Client: The target is an SCP-2 sterol transfer family protein from unclassified bacteria: MAVTCAEIFARMPEQFDAEVAGDWDAKVAYKIEGEGGGNWAMTVSNGSCSVAQGEVDDATATIITDCETWVGIAEGSVEPTTAFMTGKIRIEGNMADVMKAQKVIKRADA

The starting nanobody, numbered sequentially rather than by an antibody scheme, is: DVQLQESGGGLVQAGGSLRLSCAASGSLDDFLIVGWWRQAPGKEREFVARIILGDTTELADSVKGRFTISIDSAENTLALQMNRLKPEDTAVYYCFAKGNGEYWGQGTQVTVSS

Structure prediction before any mutation:
């Protein structure tokens, strides 16, 4: 019944918009704390997107949150800006890459 | 550590206009959200307006149509244009920036007389 964080990350490449990405190349790490969490990395290269589980040492930006928040964003029940403002999402590294990563992955609207 | 400094506050009659400015010691382009909050005496600090960098501008319902928020990247300043001011807009206005850290200015007083 409930969508898991792993399922959300597995679907990310399907939601990737290559036109928005253009020639942007980056690796963005995701650290999902708590139950159902883990580490994932999104790699965007040559107009393609892949997502792998695991820690990486070459990401330019890291997004830190918990599974409940991440699922809520994906399902449209949590606003990303609100989550960021209240500390439910923390960001380290390159802010431009975080902003671009958000734009190249389309959320499912409710 | 980023320092934010507001200016442009003061006394104005109802219906008047003021323009607040916020200078930052670091680049405002390094933040995801920049904006303005205000706090009236005896009330909690409340949201006024913000820019989500590279995305959208949001305003509180109470100021839509009257206030405009903008960034001058060349001057590295955040501005709030306040038109058709009402006594209810009387407050200390705070500049705000959030990225990896969260930073607030010291505030500037805006007083709108009836």
């Amino acid at each position: 019944m409930a969508v898991t964080c792993a399922e959300i990350f597995a679907r990310m490449p399907e939601q990737f918009d290559a036109e928005v990405a253009g020639d942007w190349d980056a690796k963005v790490a995701y650290k999902i704390e708590g139950e159902g969490g883990g580490n994932w990395a999104m790699t965007v290269s040559n107009g393609s997107c892949s997502v792998a589980q695991g820690e990486v040492d070459d990401a330019t930006a890291t997004i830190i949150t918990d599974c409940e928040t991440w699922v809520g964003i994906a399902e449209g029940s949590v606003e990303p800006t609100t989550a960021f403002m209240t500390g439910k999402i923390r960001i380290e590294g390159n802010m431009a890459d975080v902003m671009k990563a958000q734009k190249v992955i389309k959320r499912a609207d409710a | 550590d980023v320092q934010l400094q507001e200016s442009g506050g003061g006394l104005v009659q109802a219906g008047g206009s003021l323009r607040l400015s916020c200078a930052a010691s670091g680049s405002l382009d390094d933040f995801l959200i920049v904006g303005w909050w205000r706090q009236a005496p005896g009330k909690e600090r409340e949201f006024v307006a913000r820019i989500i960098l590279g995305d959208t501008t949001e305003l509180a319902d109470s100021v839509k149509g009257r206030f405009t928020i903008s960034i001058d990247s060349a001057e590295n300043t955040l501005a709030l244009q306040m038109n058709r001011l009402k006594p209810e807009d009387t407050a200390v206005y705070y500049c705000f920036a959030k990225g990896n850290g969260e930073y607030w200015g010291q505030g500037t007083q805006v007083t709108v007389s009836s």

Consultant: Every structure and outcome here comes from prediction, with nothing measured in a lab.

Client: What happens when the binder's Leu32, in CDR1, goes to Tyr?

Consultant: The starting design has no reliable pose, so Leu32 has no known partners. The modelled interaction gets weaker. Tyr32 yields no reliable pose either, leaving no contacts to explain why.

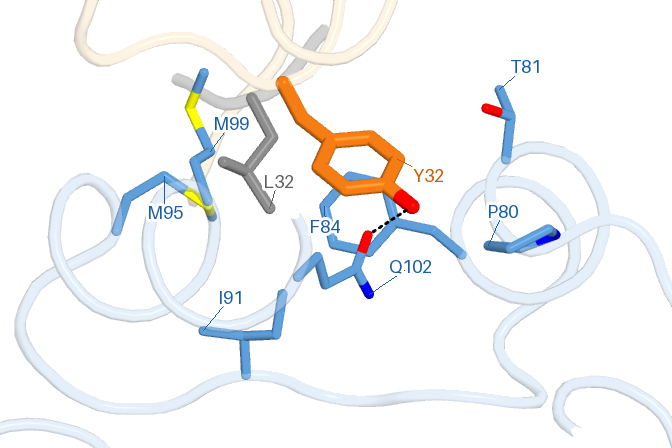
Leu32 to Tyr near target Phe84, Ile91 and Met95, with the old side chain gray, the new orange and target residues blue. The close-ups each come from a single predicted structure, whose polar contacts are dashed; the text counts only contacts that most of the models share.

Client: And Arg50 to Leu, in CDR2?

Consultant: Arg50's partners are likewise unknown. This is predicted to destabilize the complex, and the placement stays uncertain. The start remains the running best.

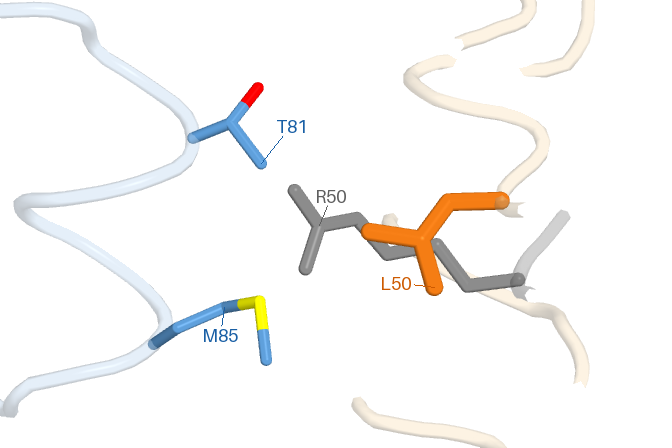
Arg50 to Leu near target Thr81 and Met85.

Client: What about Arg50 to Trp with Leu53 to Ile, both in CDR2?

Consultant: Neither old residue has dependable contacts. The pair is predicted to stabilize the complex and becomes the running best. Trp50 rests on the target's helical Thr81 and Met85, while Ile53 grazes its Met99. A broad aromatic ring plausibly covers methionine well, though the two replacements share the credit.

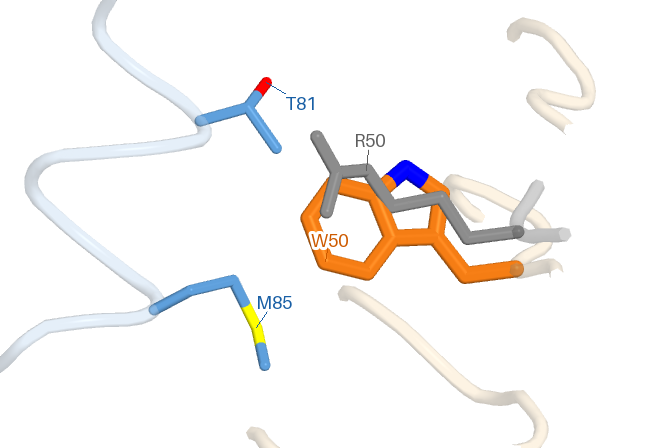
Arg50 to Trp beside target Thr81 and Met85.

Client: How does Asn100 to Ser fare, in CDR3?

Consultant: Asn100 hydrogen-bonds to the backbone of target Gly93. The modelled interaction gets stronger, so Ser100 joins the running best. It only brushes target Ile91, Glu92 and Met95, but binder Asp55 now packs against target Lys103. Perhaps the smaller side chain lets the nanobody settle better.

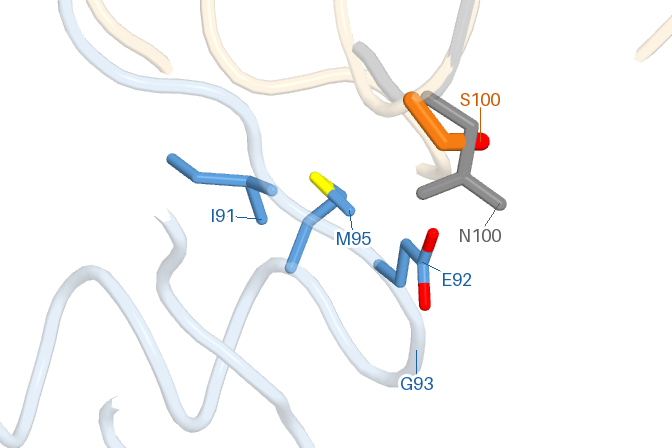
Asn100 to Ser near target Ile91, Glu92, Gly93 and Met95.

Client: Suppose CDR3 takes Lys98 to Leu and Gly99 to Ser?

Consultant: Lys98 packs on target Phe84 and Met85 and hydrogen-bonds to their backbone. Gly99 skims target Phe84, Ile91 and Met95. The variant is far less likely to bind, by the model, and loses its defined pose. Leucine's side chain cannot donate hydrogen bonds, and serine may crowd the loop.

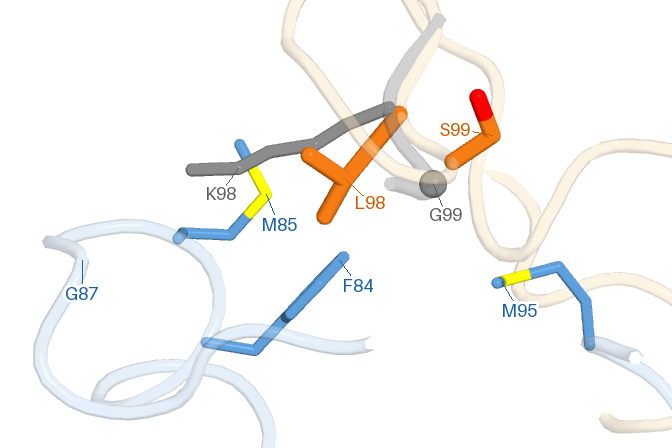
Lys98 to Leu and Gly99 to Ser, overlaid on the earlier pose near target Phe84, Met85 and Met95.

Client: And Ile52 to Asp, in CDR2, with Lys98 to Val?

Consultant: Ile52 lies against target Met99, and Lys98 holds the Phe84 and Met85 backbone. The modelled interaction gets much weaker, with no trustworthy pose. Putting a charge against methionine could be costly, as could losing lysine's hydrogen bonds.

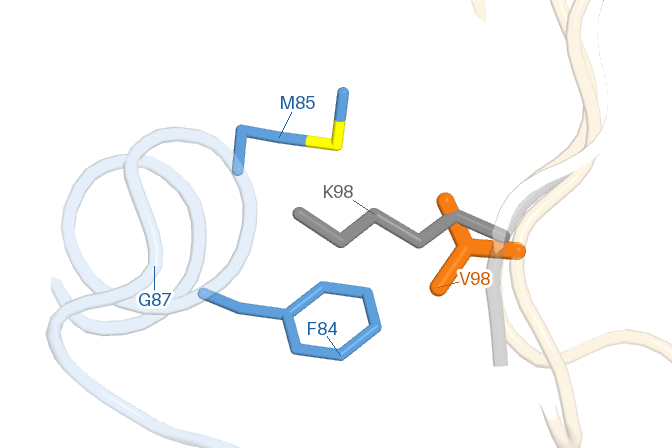
Lys98 to Val, overlaid on the earlier pose near target Phe84, Met85 and Gly87.

Client: What of Lys98 to Asp with Ser100 to Gly?

Consultant: Lys98 has those same backbone bonds, and Ser100 lightly meets target Ile91, Glu92 and Met95. These replacements are predicted to destabilize the complex severely, leaving its arrangement unresolved. Backbone carbonyls would probably repel aspartate, and glycine may loosen the loop.

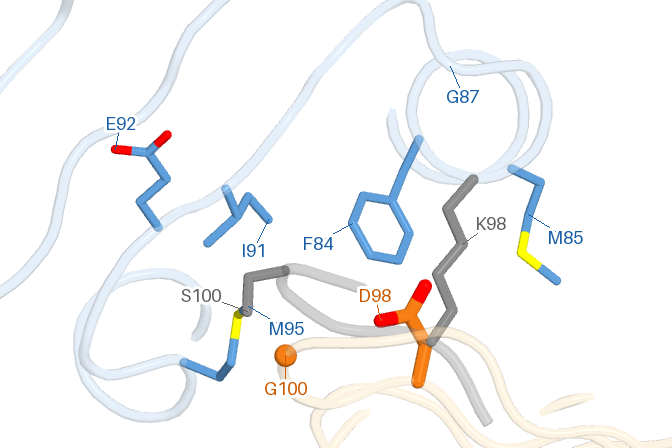
Lys98 to Asp and Ser100 to Gly near target Phe84, Met85 and Glu92.

Client: How about Phe31 to Leu, in CDR1, with Gly99 to Ala?

Consultant: Both old residues graze target Met95, and Gly99 also skims Phe84 and Ile91. By the model, binding becomes much less likely, and no clear pose survives. Such faint contacts explain little, though either residue might support its loop's shape.

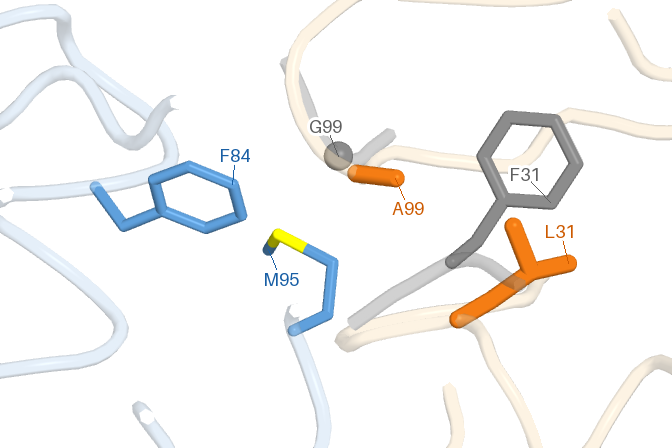
Phe31 to Leu and Gly99 to Ala near target Phe84 and Met95.

Client: What does Leu32 to Asn do, together with Ser100 to Met?

Consultant: Leu32 nestles among target Phe84, Ile91, Met95 and Met99, while Ser100 brushes that patch's edge. The modelled interaction weakens sharply and the pose becomes unreliable. A polar amide likely suits this greasy patch poorly, and methionine may be too bulky at 100.

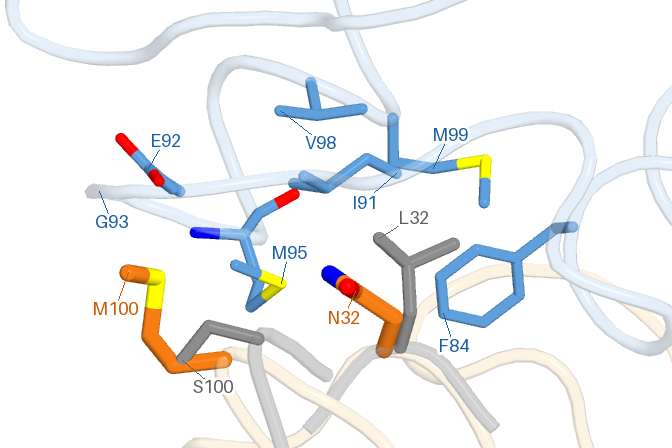
Leu32 to Asn and Ser100 to Met, overlaid on the earlier pose near target Phe84, Ile91, Glu92 and Met95.

Client: And Ile33 to Thr, in CDR1, with Trp50 to Thr?

Consultant: Ile33 covers target Phe84 and Met85, and Trp50 covers Thr81 and Met85. The pair is predicted to destabilize the complex greatly, with no convincing placement. Two smaller, more polar residues presumably leave Met85 poorly buried.

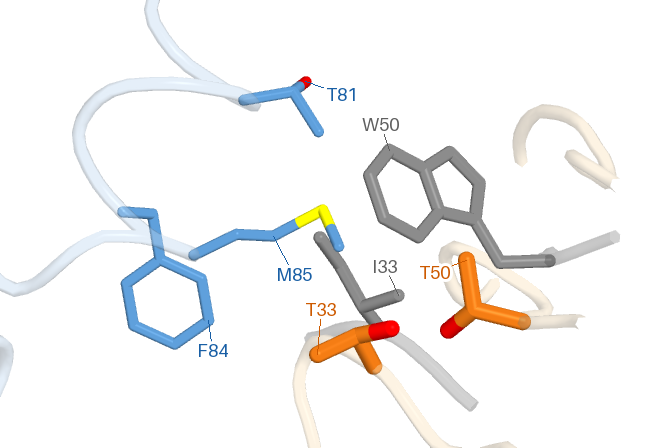
Ile33 to Thr and Trp50 to Thr near target Thr81, Phe84 and Met85.

Client: What about Asp55 to Tyr, in CDR2, with Phe96 to Tyr, in CDR3?

Consultant: Asp55 packs on target Met99 and Lys103, forming a salt bridge with the lysine. Phe96 sits on target Met85. The modelled interaction gets weaker. Both tyrosines keep the packing, and binder Trp37 gains contact with Met85 as Lys98 stops packing there. The lost salt bridge is a plausible cause.

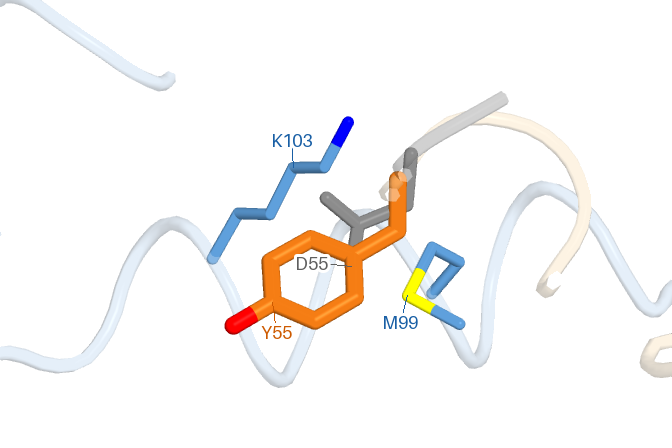
Asp55 to Tyr beside target Met99 and Lys103.

Client: And Asp55 to Glu with Ser100 to Asn?

Consultant: Asp55 pairs with target Lys103, and Ser100 has only its faint contacts. This design is less likely to bind, by the model. Glu55 keeps the salt bridge and Met99 contact but no longer packs on Lys103. Asn100 meets target Glu92 and regains its Gly93 bond. Serine's earlier advantage suggests this reversal contributes.

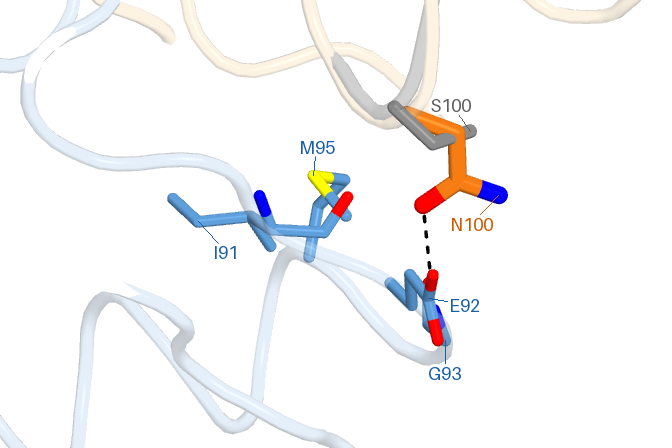
Ser100 to Asn near target Glu92 and Gly93.

Client: How does Asp30 to Phe, in CDR1, fare with Lys98 to Trp?

Consultant: Asp30 just reaches target Met95, while Lys98 grips Phe84 and Met85. The modelled interaction gets far weaker, without a dependable pose. Tryptophan probably cannot mimic a slender, flexible amine, although Phe30 could also be responsible.

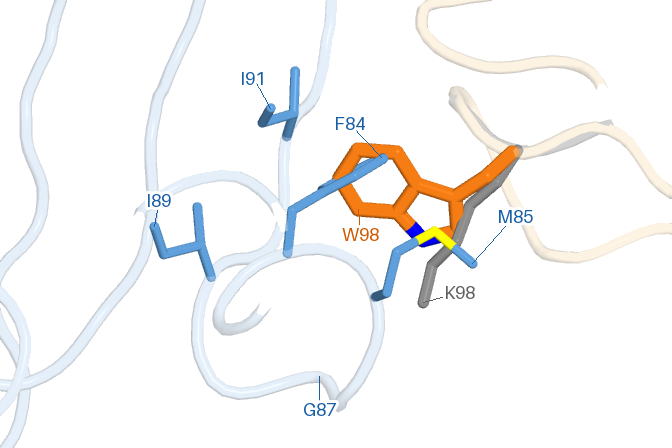
Lys98 to Trp, overlaid on the earlier pose near target Phe84, Met85 and Gly87.

Client: What about Asp30 to Tyr with Phe31 to Ile?

Consultant: Each old residue only grazes target Met95. Together the replacements are predicted to destabilize the complex markedly. Tyr30 packs on target Gly93 and Ile31 still brushes Met95, but binder Gly54 loses its backbone hydrogen bond to target Lys103. Reshaping CDR1 may shift the neighbouring loop.

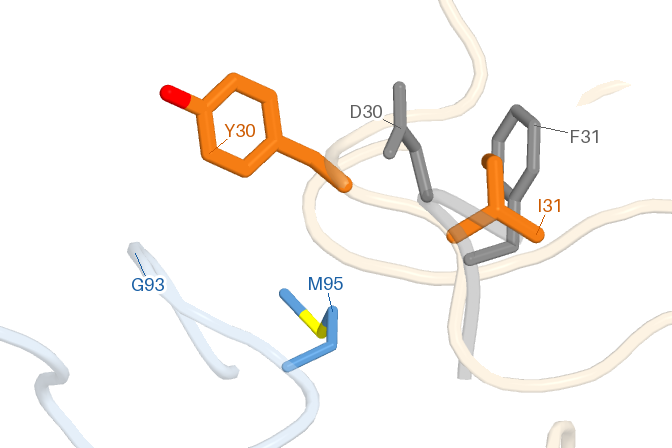
Asp30 to Tyr and Phe31 to Ile near target Gly93 and Met95, with the old binder overlaid on the new pose.

Client: And Gly99 to Tyr alone?

Consultant: Gly99 lies lightly against target Phe84, Ile91 and Met95. Binding is far less likely, by the model, and the pose is no longer defined. Given the serine and alanine variants too, I infer that this position lacks room or needs glycine's backbone flexibility.

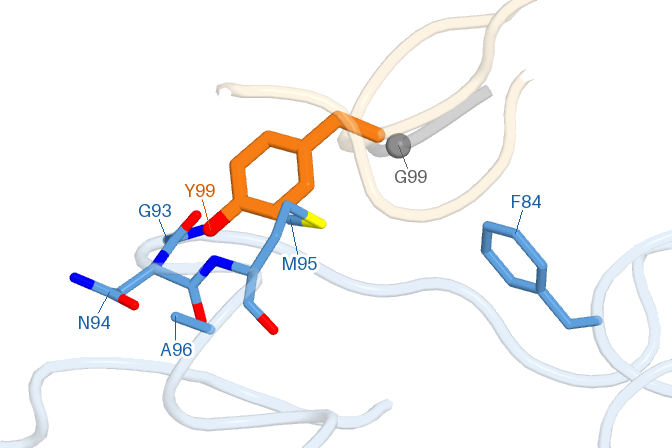
Gly99 to Tyr, overlaid on the earlier pose near target Phe84, Gly93 and Met95.

Client: What happens with Leu32 to Phe and Ile33 to Val?

Consultant: Leu32 occupies the target's Phe84, Ile91, Met95 and Met99 patch, with Ile33 on Phe84 and Met85. The modelled interaction becomes much weaker. Yet Phe32 keeps those partners and adds target Val98, while Val33 retains both of its own. The contacts do not explain the loss.

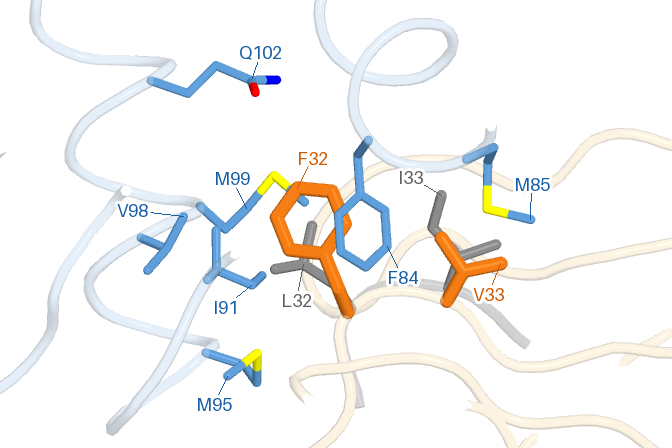
Leu32 to Phe and Ile33 to Val near target Phe84, Met85, Met95 and Val98.

Client: And Leu32 to Tyr with Gly54 to Asp, in CDR2?

Consultant: Leu32 fills that same patch, and Gly54's backbone hydrogen-bonds to target Lys103. This pair is predicted to stabilize the complex and becomes the running best. Tyr32 keeps leucine's partners and adds target Val98. Asp54 packs on Met99 and Lys103 and salt-bridges the lysine, against which Asp55 stops packing. Binder Ile53 now presses on target Met95, Ala96 and Met99.

A better-seated CDR2 may explain the gain, but neither replacement is isolated here. Tyr32 alone fares worse in the first round, so its value apparently depends on its surroundings.

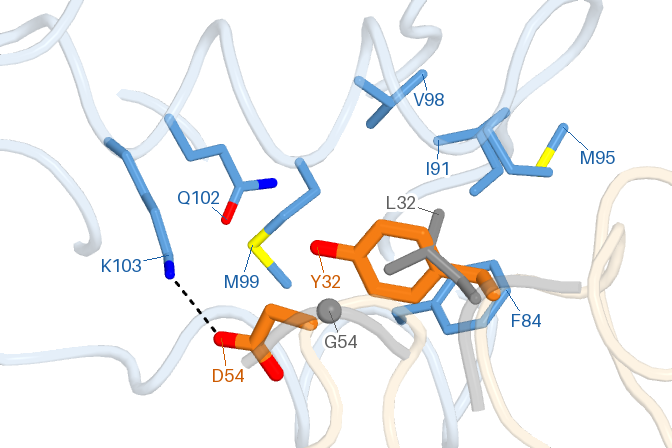
Leu32 to Tyr and Gly54 to Asp near target Phe84, Val98, Met99 and Lys103.

Client: Which design is best overall?

Consultant: That one, carrying Tyr32, Trp50, Ile53, Asp54 and Ser100. It has a confidently modelled interface and is predicted to be far more likely to bind than the start.

Its sequence is: DVQLQESGGGLVQAGGSLRLSCAASGSLDDFYIVGWWRQAPGKEREFVAWIIIDDTTELADSVKGRFTISIDSAENTLALQMNRLKPEDTAVYYCFAKGSGEYWGQGTQVTVSS

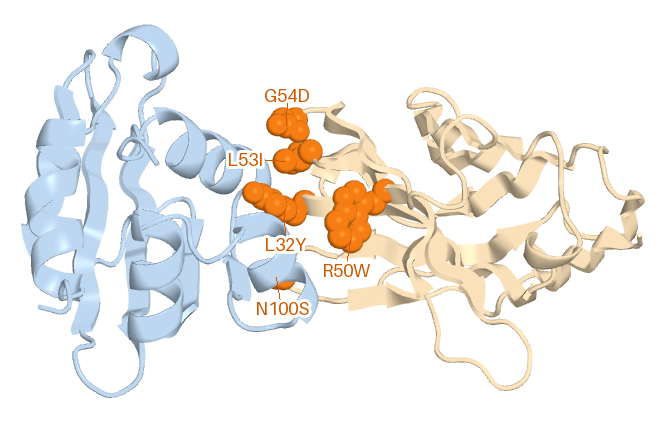
The final complex, with the target pale blue, the binder pale orange and side chains differing from the start as orange spheres.

Client: What does this target want from a binder?

Consultant: The predictions favor hydrophobic cover for its helical surface. Binder Tyr32 spans target Phe84, Ile91, Met95, Val98 and Met99. Binder Ile33, Trp50 and Phe96 surround target Met85, while Ile53 covers Met95, Ala96 and Met99.

They also favor two polar anchors: binder Lys98 at the backbone of target Phe84 and Met85, and a CDR2 aspartate facing target Lys103. CDR3 does best with small residues next, Gly99 and then Ser100 against target Glu92.

The predictions argue against enlarging Gly99 and, on evidence from paired replacements only, against replacing Lys98, altering Asp30 or Phe31, or making the hydrophobic contacts smaller or more polar.